The surface in question is a patch where helix, strand and loop residues of the target meet, with aromatic and other greasy side chains set among polar and charged ones. The target is a DUF4358 domain-containing protein from Holdemania, and the binder laid over it is a nanobody. Everything below, structures and outcomes alike, is computed; nothing was measured in an assay.

Target sequence: MWRIGKIMKKWSVLIAAALMMTGCQSPAADNRSRSVAEVMNQLSQKADPEQTLVDVEADQIDAFYFFEQGEVLEQQLKMASDTRADQIAVFEVAHPDQARKVIESSLEAMQQQNANYFPEEAAKLKQACIMNKGAIFAVVVGEAADAVCSAGLE

Starting nanobody: QVQLVESGGGLVQAGGSLRLSCTASGYKGILIIYAWYRQAPGKERELVAAIGLLGGANYADSVKGRFTISRDNTKNTVSLQMDSLKPEDTAVYYCNADGYDRGTGENLNFWGQGTQVTVSS

Computed backbone of the complex, before any changes:
């Protein structure tokens, strides 16, 4: 069993200042859509408050999510470094009407790959939350997935 | 054509150590899960250890604490360090790997030919 040391930092403060405390931002950039990084930060605070997930290098994300070349404009993936299937993925996609099927197929492959080795984790992957707002898609796997799905992307 | 080639098997006395290695070739990309299985004469093949892309590992109870699985993604290699070997560890050890075909989305599973490990008392 991997041992995660006691986390000294507490998650008592969200990035509340980023949204509510500034009355002046660049007028065009902040009022429309959120970037992949902004969505990842928001979801990480909700779904991974203990900061147990690690960034997956850009060239390794393709091992998990089967987007064709050119279909993803920006992406970030955080996964557990132990045996947990817990993860947060965020994609900006070129073709929103096709992206959900790619994500579903990718999650199904992860389920099948985990089923013989980590069956509880395969079960988590079946409960994945897939959300989008416009061209931004997000995936949450883990205990918080149902709650995040009920809230949706902002 | 994807091939998994095992090495490092042999004869060792009880209490000894062996290191198995398996190298994958012919696969486009990085394999998601590597595993070691073993099959003793007259028994069913059993999972010994598995390791995911980011290094998370799982072990059969019978080998936990004695065996260590590791992978080197730059060399497409998985290894099994086997310490404190017992006669009941005698078996053919098989390398296994899971991936998928990005073109079709099809799940792929690959097996090596196996390497004999014999632990004498």
């Amino acid at each position: 069993m991997w041992r995660i040391g006691k986390i000294m930092k507490k998650w008592s403060v969200l990035i509340a200042a980023a949204l509510m405390m500034t009355g002046c931002q660049s007028p065009a950039a902040d009022n429309r859509s959120r970037s992949v990084a902004e969505v990842m930060n928001q979801l990480s605070q909700k779904a991974d408050p203990e900061q147990t997930l690690v960034d997956v290098e850009a060239d390794q994300i393709d091992a998990f999510y089967f987007f064709e070349q050119g279909e993803v404009l920006e992406q970030q993936l955080k996964m557990a470094s132990d045996t947990r299937a817990d993860q947060i993925a965020v994609f900006e996609v070129a073709h929103p009407d096709q992206a959900r099927k790619v994500i579903e197929s990718s999650l199904e492959a992860m389920q099948q790959q985990n089923a013989n080795y980590f069956p509880e984790e395969a079960a988590k992957l079946k409960q994945a939350c897939i959300m989008n707002k416009g061209a931004i898609f997000a995936v949450v796997v883990g205990e918080a997935a149902d709650a995040v799905c009920s809230a949706g992307l902002e | 054509q994807v091939q998994l080639v095992e090495s490092g098997g042999g004869l060792v006395q009880a209490g000894g150590s062996l290191r198995l290695s398996c190298t994958a070739s012919g696969y486009k990309g990085i394999l998601i899960i590597y595993a070691w299985y073993r099959q003793a004469p007259g028994k069913e093949r059993e999972l010994v250890a598995a390791i995911g892309l980011l290094g998370g590992a799982n072990y059969a109870d019978s080998v936990k604490g004695r065996f260590t699985i590791s992978r080197d993604n730059t060399k497409n290699t998985v290894s099994l360090q086997m310490d404190s070997l017992k006669p009941e560890d005698t078996a053919v050890y098989y390398c296994n790997a899971d991936g998928y075909d990005r073109g079709t989305g099809e799940n792929l599973n690959f097996w090596g030919q196996g390497t004999q490990v014999t632990v004498s008392s």

Numbers count sequentially along each chain, not by an antibody scheme. On the target, the patch includes helix residues Ala63, Phe64, Gln112 and Gln113, strand residue Met79, and loop residues Phe66, Ser81 to Arg84, Tyr117 and Phe118. In the starting model, the nanobody's three CDR loops share the contact, and many of their residues meet target Tyr117. Each step asks what replacements do to the current lead, which at first is the starting nanobody.

## Step 1: A glycine in CDR2

What happens when a glycine in CDR2 gains a large greasy side chain, glycine 56 to leucine?

Prediction: affinity falls far below that of the current lead, which stays as it is. In the lead, the backbone of binder Gly56 hydrogen-bonds with the backbone of target Ser81. With leucine, the model finds no reliable placement, so no new contacts can be read. A likely reason is size: glycine leaves room for a close approach that leucine may crowd.

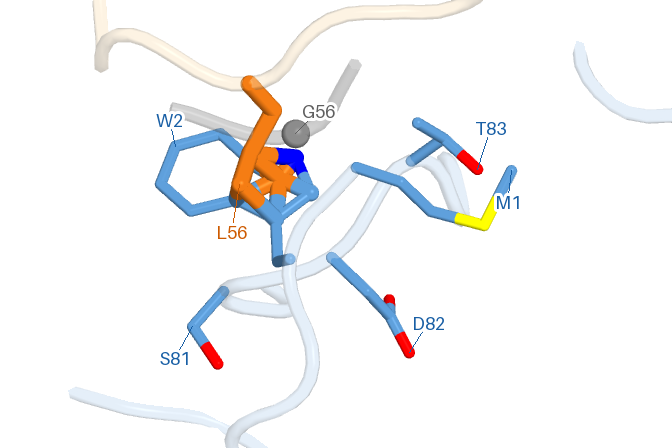
Close-up of glycine 56 to leucine, with the old side chain gray, the new one orange, and target residues Ser81, Asp82 and Thr83 blue. Each close-up shows one of several predicted models, with close polar atoms joined by dashes; the text goes by what most predictions agree on, which may be fewer bonds.

## Step 2: Three loops at once

What if three replacements arrive together: isoleucine 33 to leucine in CDR1, leucine 54 to phenylalanine in CDR2, and asparagine 109 to aspartate in CDR3?

Prediction: strongly deleterious, and none of the three is kept. Before the change, binder Ile33 packs against target Gln113 and Tyr117, Leu54 against target Met79, and Asn109 only grazes Tyr117. Afterwards the modelled pose is too uncertain to interpret. Reshaping two greasy contacts may spoil the fit, but the trio cannot be separated here.

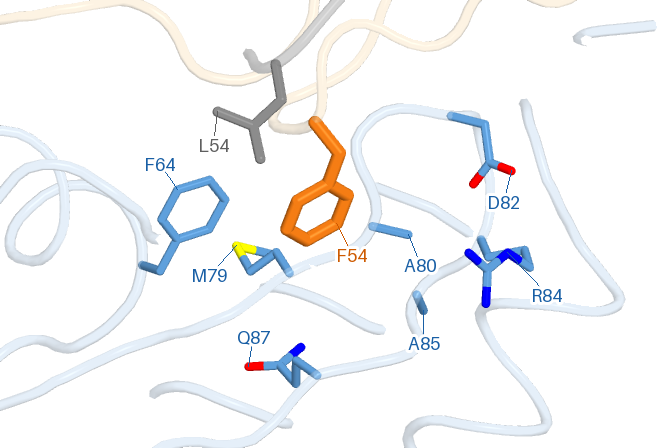
Close-up of leucine 54 to phenylalanine, laid onto the earlier design's pose, near target Phe64, Met79 and Ala80.

## Step 3: The neighboring glycine

Can the glycine next door in CDR2 take the smallest possible side chain, glycine 55 to alanine?

Prediction: a poorer binder than the current lead, which stands. Position 55 lightly touches target Ser81 both before and after. Elsewhere, binder Asp98 loses its hydrogen bond to target Tyr117, while Asn107 gains one to Gln113. Perhaps even a methyl group restricts this tight stretch of loop, though the local contact hardly shows it.

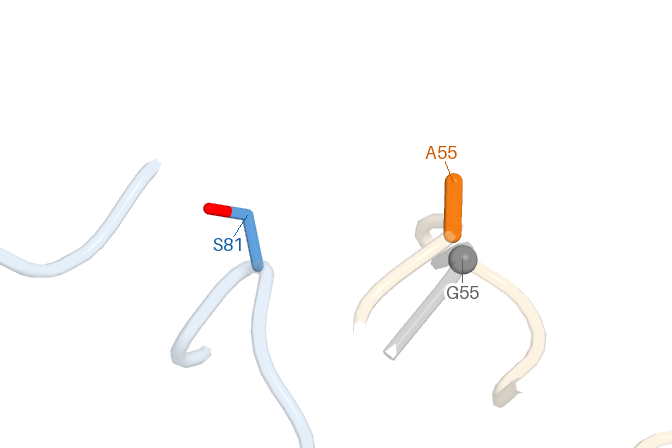
Close-up of glycine 55 to alanine beside target Ser81.

## Step 4: Trimming CDR1

Does it matter if a greasy CDR1 side chain loses a single carbon, isoleucine 33 to valine?

Prediction: this replacement is expected to reduce affinity, and the lead is unchanged. Binder Ile33 packs on target Gln113 and Tyr117; Val33 keeps only Tyr117. Binder Tyr37 gains a hydrogen bond to Tyr117, but Asp98 loses its own. The shorter side chain probably fills the space less well.

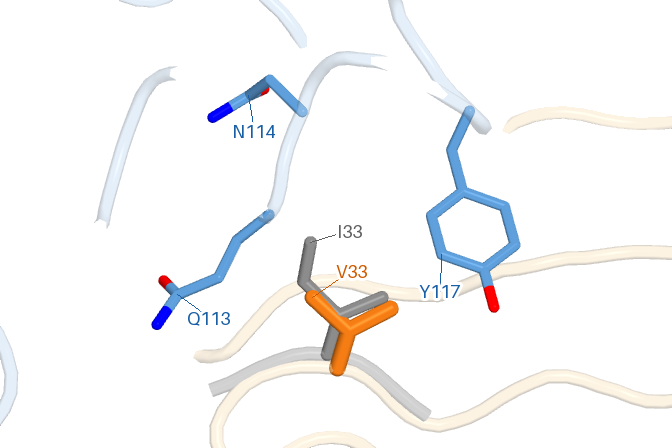
Close-up of isoleucine 33 to valine, with target Gln113, Asn114 and Tyr117.

## Step 5: Two changes of charge

What follows from removing a positive charge in CDR1, lysine 28 to threonine, while adding a negative one in CDR2, asparagine 58 to aspartate?

Prediction: affinity rises, and both replacements join the current lead. Residue 28 has no steady target contact in either form. Binder Asn58 hydrogen-bonds through its side chain to the backbone of target Tyr117; Asp58 instead forms a salt bridge with target Arg84, and both pack on Phe118. Opposite charges attract, so Asp58 plausibly helps, but the pair was not tested apart.

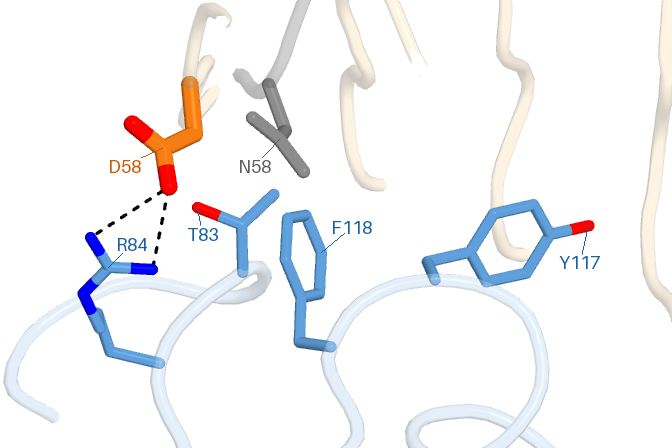
Close-up of asparagine 58 to aspartate, with target Thr83, Arg84, Tyr117 and Phe118.

## Step 6: Position 55 again

How does the new lead respond to a branched, polar side chain, glycine 55 to threonine?

Prediction: deleterious, so glycine stays. In the lead, the backbone of binder Gly55 hydrogen-bonds to target Asp82. Thr55 loses that bond and only brushes Ser81, and the neighboring Leu53 also gives up a backbone bond to Asp82. As with alanine, added bulk may disturb how this loop lies.

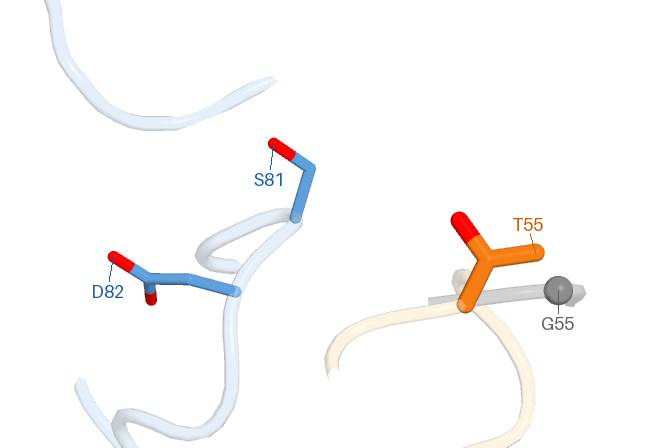
Close-up of glycine 55 to threonine near target Ser81 and Asp82.

## Step 7: A greasy tip and an arginine

What becomes of the lead when leucine 54 to isoleucine in CDR2 is paired with arginine 102 to phenylalanine in CDR3?

Prediction: the double variant is a poorer binder, and neither change is kept. Binder Leu54 packs on target Val56, Gln60, Phe64 and Asp82; Ile54 makes only light contacts. Arg102 uses its side chain to hydrogen-bond to the backbones of target Asp62 and Phe67, whereas Phe102 keeps just the packing on Phe66. Losing the polar reach of arginine is a plausible cost, though the two effects remain mixed.

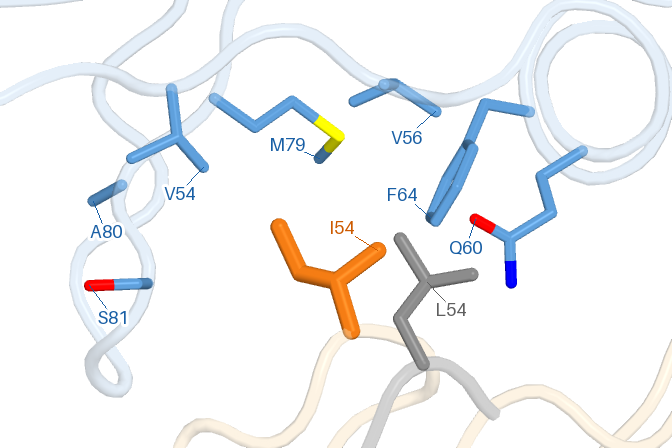
Close-up of leucine 54 to isoleucine, with target Val56, Gln60, Phe64 and Met79 among the residues shown.

## Step 8: Greasy to polar in CDR1

Should a CDR1 residue facing the target's helices be greasy or polar? Try isoleucine 32 to threonine.

Prediction: affinity rises by a large margin, and Thr32 enters the current lead. Binder Ile32 packs on target Gln113. Thr32 hydrogen-bonds to Gln113 and also packs on Ala63 and Phe64. The likely advantage is that threonine can satisfy a polar glutamine, which isoleucine cannot, while still offering a methyl group to greasy neighbors.

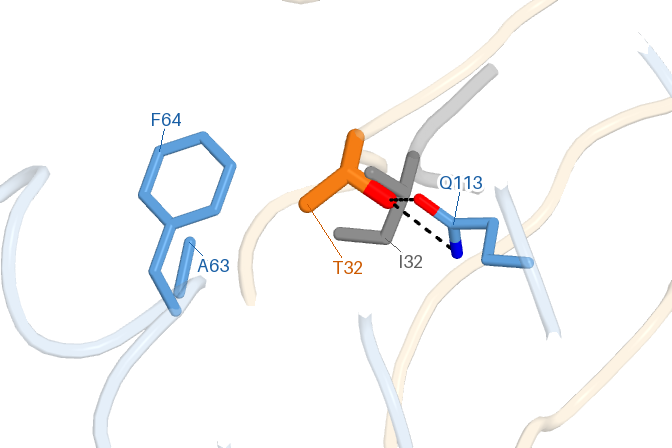
Close-up of isoleucine 32 to threonine, with target Ala63, Phe64 and Gln113.

## Step 9: A trim and a proline

How does the lead fare with leucine 53 to valine in CDR2 and asparagine 107 to proline in CDR3?

Prediction: strongly deleterious; the lead keeps Leu53 and Asn107. Val53 still packs on target Gln60 and Phe64, adds Ala63, and gains a backbone hydrogen bond to Asp82. Binder Asn107, however, hydrogen-bonds to target Gln112, and Pro107 merely packs there. Proline's side chain cannot hydrogen-bond, which makes it the likelier culprit, though not a proven one.

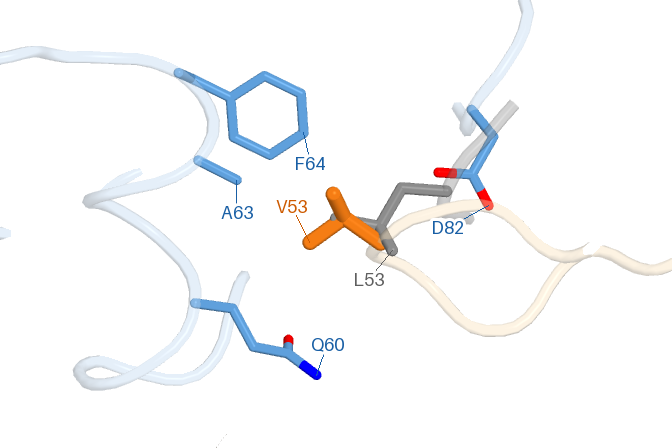
Close-up of leucine 53 to valine, with target Gln60, Ala63, Phe64 and Asp82.

## Step 10: A long side chain from CDR2

What does the lead make of a long, positively charged side chain where CDR2 has none, glycine 52 to lysine?

Prediction: beneficial, and Lys52 is carried forward. Binder Gly52 has no steady contact with the target. The lysine side chain hydrogen-bonds to target Asn114 and to the backbone of Thr83, and packs on Thr83 and Phe118. Its length and polar end probably let it reach partners that glycine leaves unused.

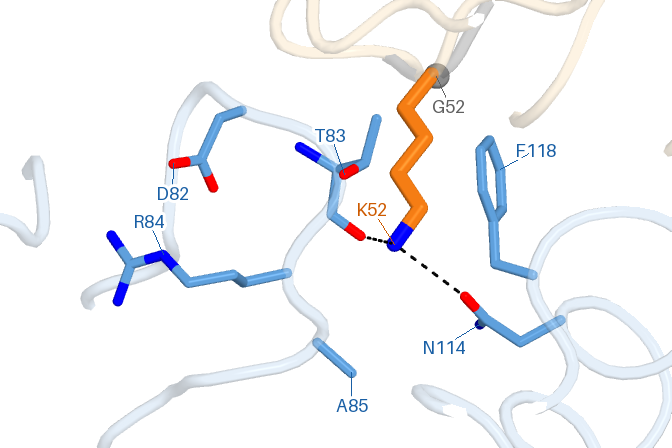
Close-up of glycine 52 to lysine, with target Thr83, Asn114 and Phe118 among the residues shown.

## Step 11: A glycine in CDR3

Is there use for a greasy side chain in CDR3, glycine 99 to leucine?

Prediction: close to neutral, so the current lead remains. Binder Gly99 scarcely meets target Gln113, and Leu99 finds no steady contact. Around it, Ile33 and Ala50 gain packing on Phe118, while Tyr100 loses a hydrogen bond to Gln113. These gains and losses may roughly cancel.

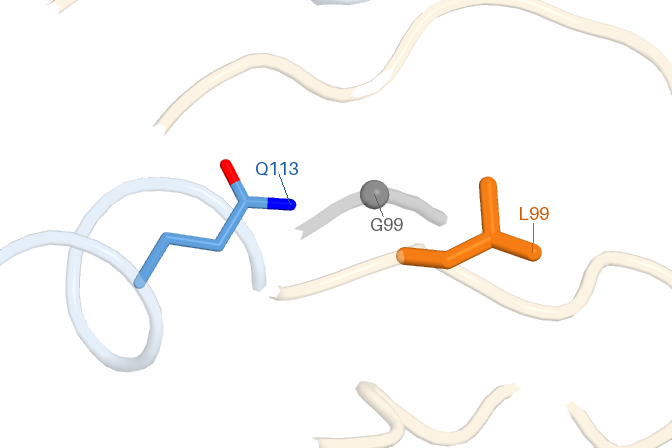
Close-up of glycine 99 to leucine near target Gln113.

## Step 12: Three smaller side chains

What do three replacements do together: isoleucine 30 to threonine in CDR1, with aspartate 98 to alanine and leucine 108 to valine in CDR3?

Prediction: the triple variant is a better binder and becomes the current lead. Thr30 keeps packing on target Ala63 but drops Gln60. Ala98 still packs on Tyr117, without the hydrogen bond Asp98 made to it or the contact with Gln113. Residue 108 has no steady contact in either form. Removing a charge that is costly to bury could help, but the trio does not show which member matters.

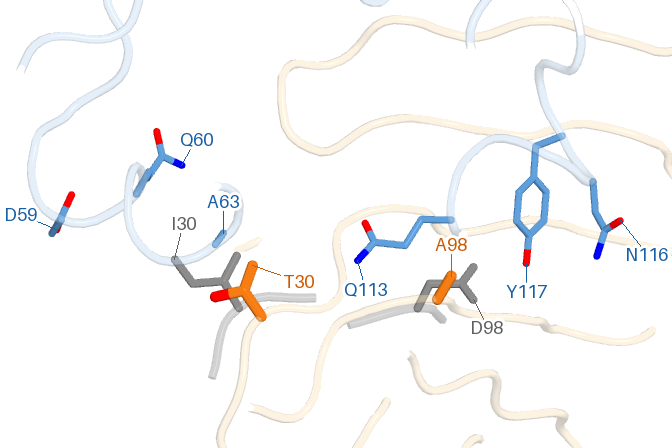
Close-up of isoleucine 30 to threonine and aspartate 98 to alanine, with target Gln60, Ala63, Gln113 and Tyr117 among the residues shown.

## Step 13: Position 56 again

Does the improved lead tolerate glycine 56 to leucine when it comes with alanine 97 to isoleucine in CDR3?

Prediction: affinity falls sharply, and the lead is retained. This time Leu56 keeps the backbone hydrogen bond with target Ser81 and even packs on Asp82; residue 97 grazes Tyr117 in either form. Nearby, Ala50 loses its packing on Tyr117. The contacts do not account for so large a drop, though added bulk at both positions may strain the fit.

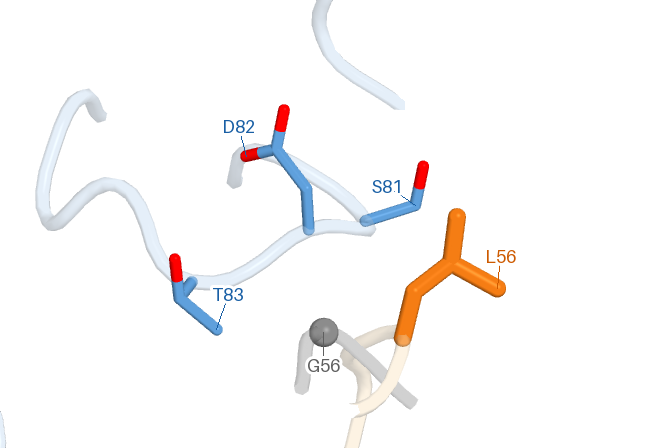
Close-up of glycine 56 to leucine in the later lead, with target Ser81, Asp82 and Thr83.

## Step 14: Position 30 reversed

What if one of the recent changes is undone on its own, threonine 30 to isoleucine?

Prediction: about neutral, so the lead keeps Thr30. Either side chain packs on target Ala63. Both are branched and can offer a greasy face, which may be all this spot needs. It also suggests that the gain in step 12 came mostly from the other two replacements.

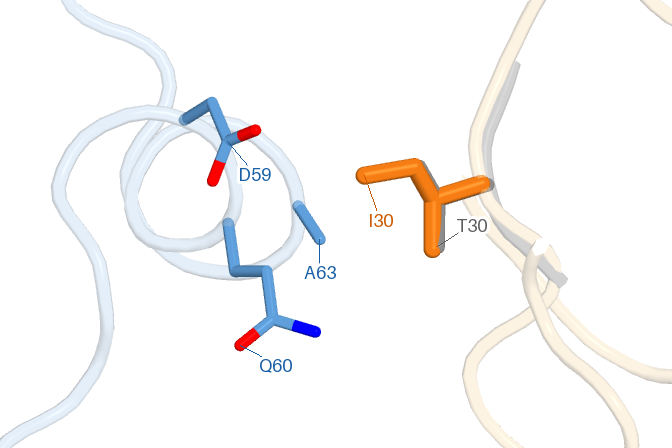
Close-up of threonine 30 to isoleucine, with target Asp59, Gln60 and Ala63.

## Step 15: A hydroxyl and a neighbor

Can CDR3 do without one tyrosine hydroxyl, tyrosine 100 to phenylalanine, while glycine 99 to glutamine adds a polar side chain beside it?

Prediction: this pair is expected to reduce affinity, and the lead stands. Phe100 packs on target Phe66 and Ala109 just as Tyr100 does. Gln99 makes no steady contact, and binder Asn107 loses its packing on Ala109. The contacts give no clear reason, and the two replacements cannot be told apart.

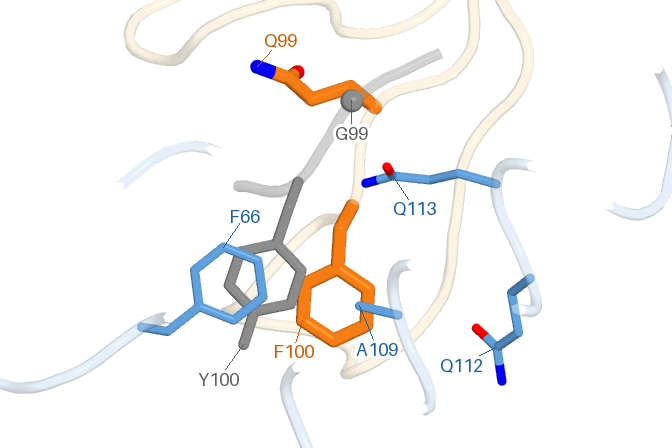
Close-up of tyrosine 100 to phenylalanine and glycine 99 to glutamine, with target Phe66, Ala109, Gln112 and Gln113.

## Step 16: Two leucines

How does the lead take a leucine in each of two loops, alanine 50 to leucine in CDR2 and tyrosine 100 to leucine in CDR3?

Prediction: a poorer binder, so neither leucine is adopted. Leu50 packs on target Tyr117 and Phe118, as Ala50 does, but binder Ile33 loses Asn114 and Phe118, and Ala35 loses Tyr117. Leu100 keeps Phe66 and trades Ala109 for Phe64. The larger residue 50 may push its neighbors aside, and leucine also lacks tyrosine's aromatic ring; the pair leaves both possible.

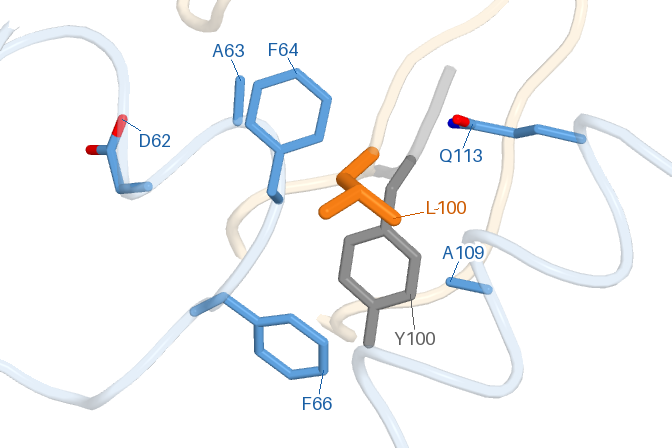
Close-up of tyrosine 100 to leucine, with target Phe64, Phe66, Ala109 and Gln113 among the residues shown.

## What this target wants

The best design overall is the lead from step 12, with predicted affinity far above that of the starting nanobody.

Final nanobody: QVQLVESGGGLVQAGGSLRLSCTASGYTGTLTIYAWYRQAPGKERELVAAIKLLGGADYADSVKGRFTISRDNTKNTVSLQMDSLKPEDTAVYYCNAAGYDRGTGENVNFWGQGTQVTVSS

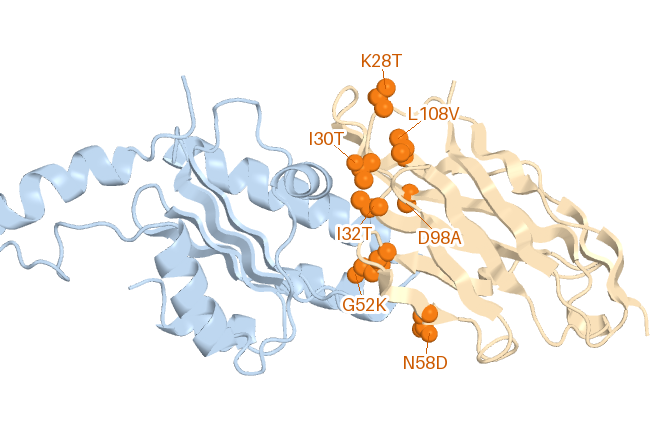
The whole final complex, with the target pale blue, the nanobody pale orange, and the side chains that differ from the start shown as orange spheres.

For this surface, the predictions favor a small polar side chain at binder position 32, where threonine meets target Gln113, and a long one with a polar end at 52, where lysine reaches Thr83. Both replacements were tested alone. Aspartate at 58 is promising opposite Arg84, but it came with a change at 28, and its salt bridge is absent from the final model's contacts. Alanine at 98 also looks favorable, though it was never isolated.

Position 33 favors the full bulk of isoleucine against Gln113 and Tyr117. Leucine at 54, tyrosine at 100, arginine at 102 and asparagine at 107 are best kept, with more doubt, since each was changed only in company. Position 30 accepts threonine or isoleucine about equally.

What should be avoided is bulk at glycines 55 and 56, where every side chain tried is predicted to cost affinity, and probably proline at 107. A final caution comes from step 13: a contact that survives in the model does not guarantee a good prediction.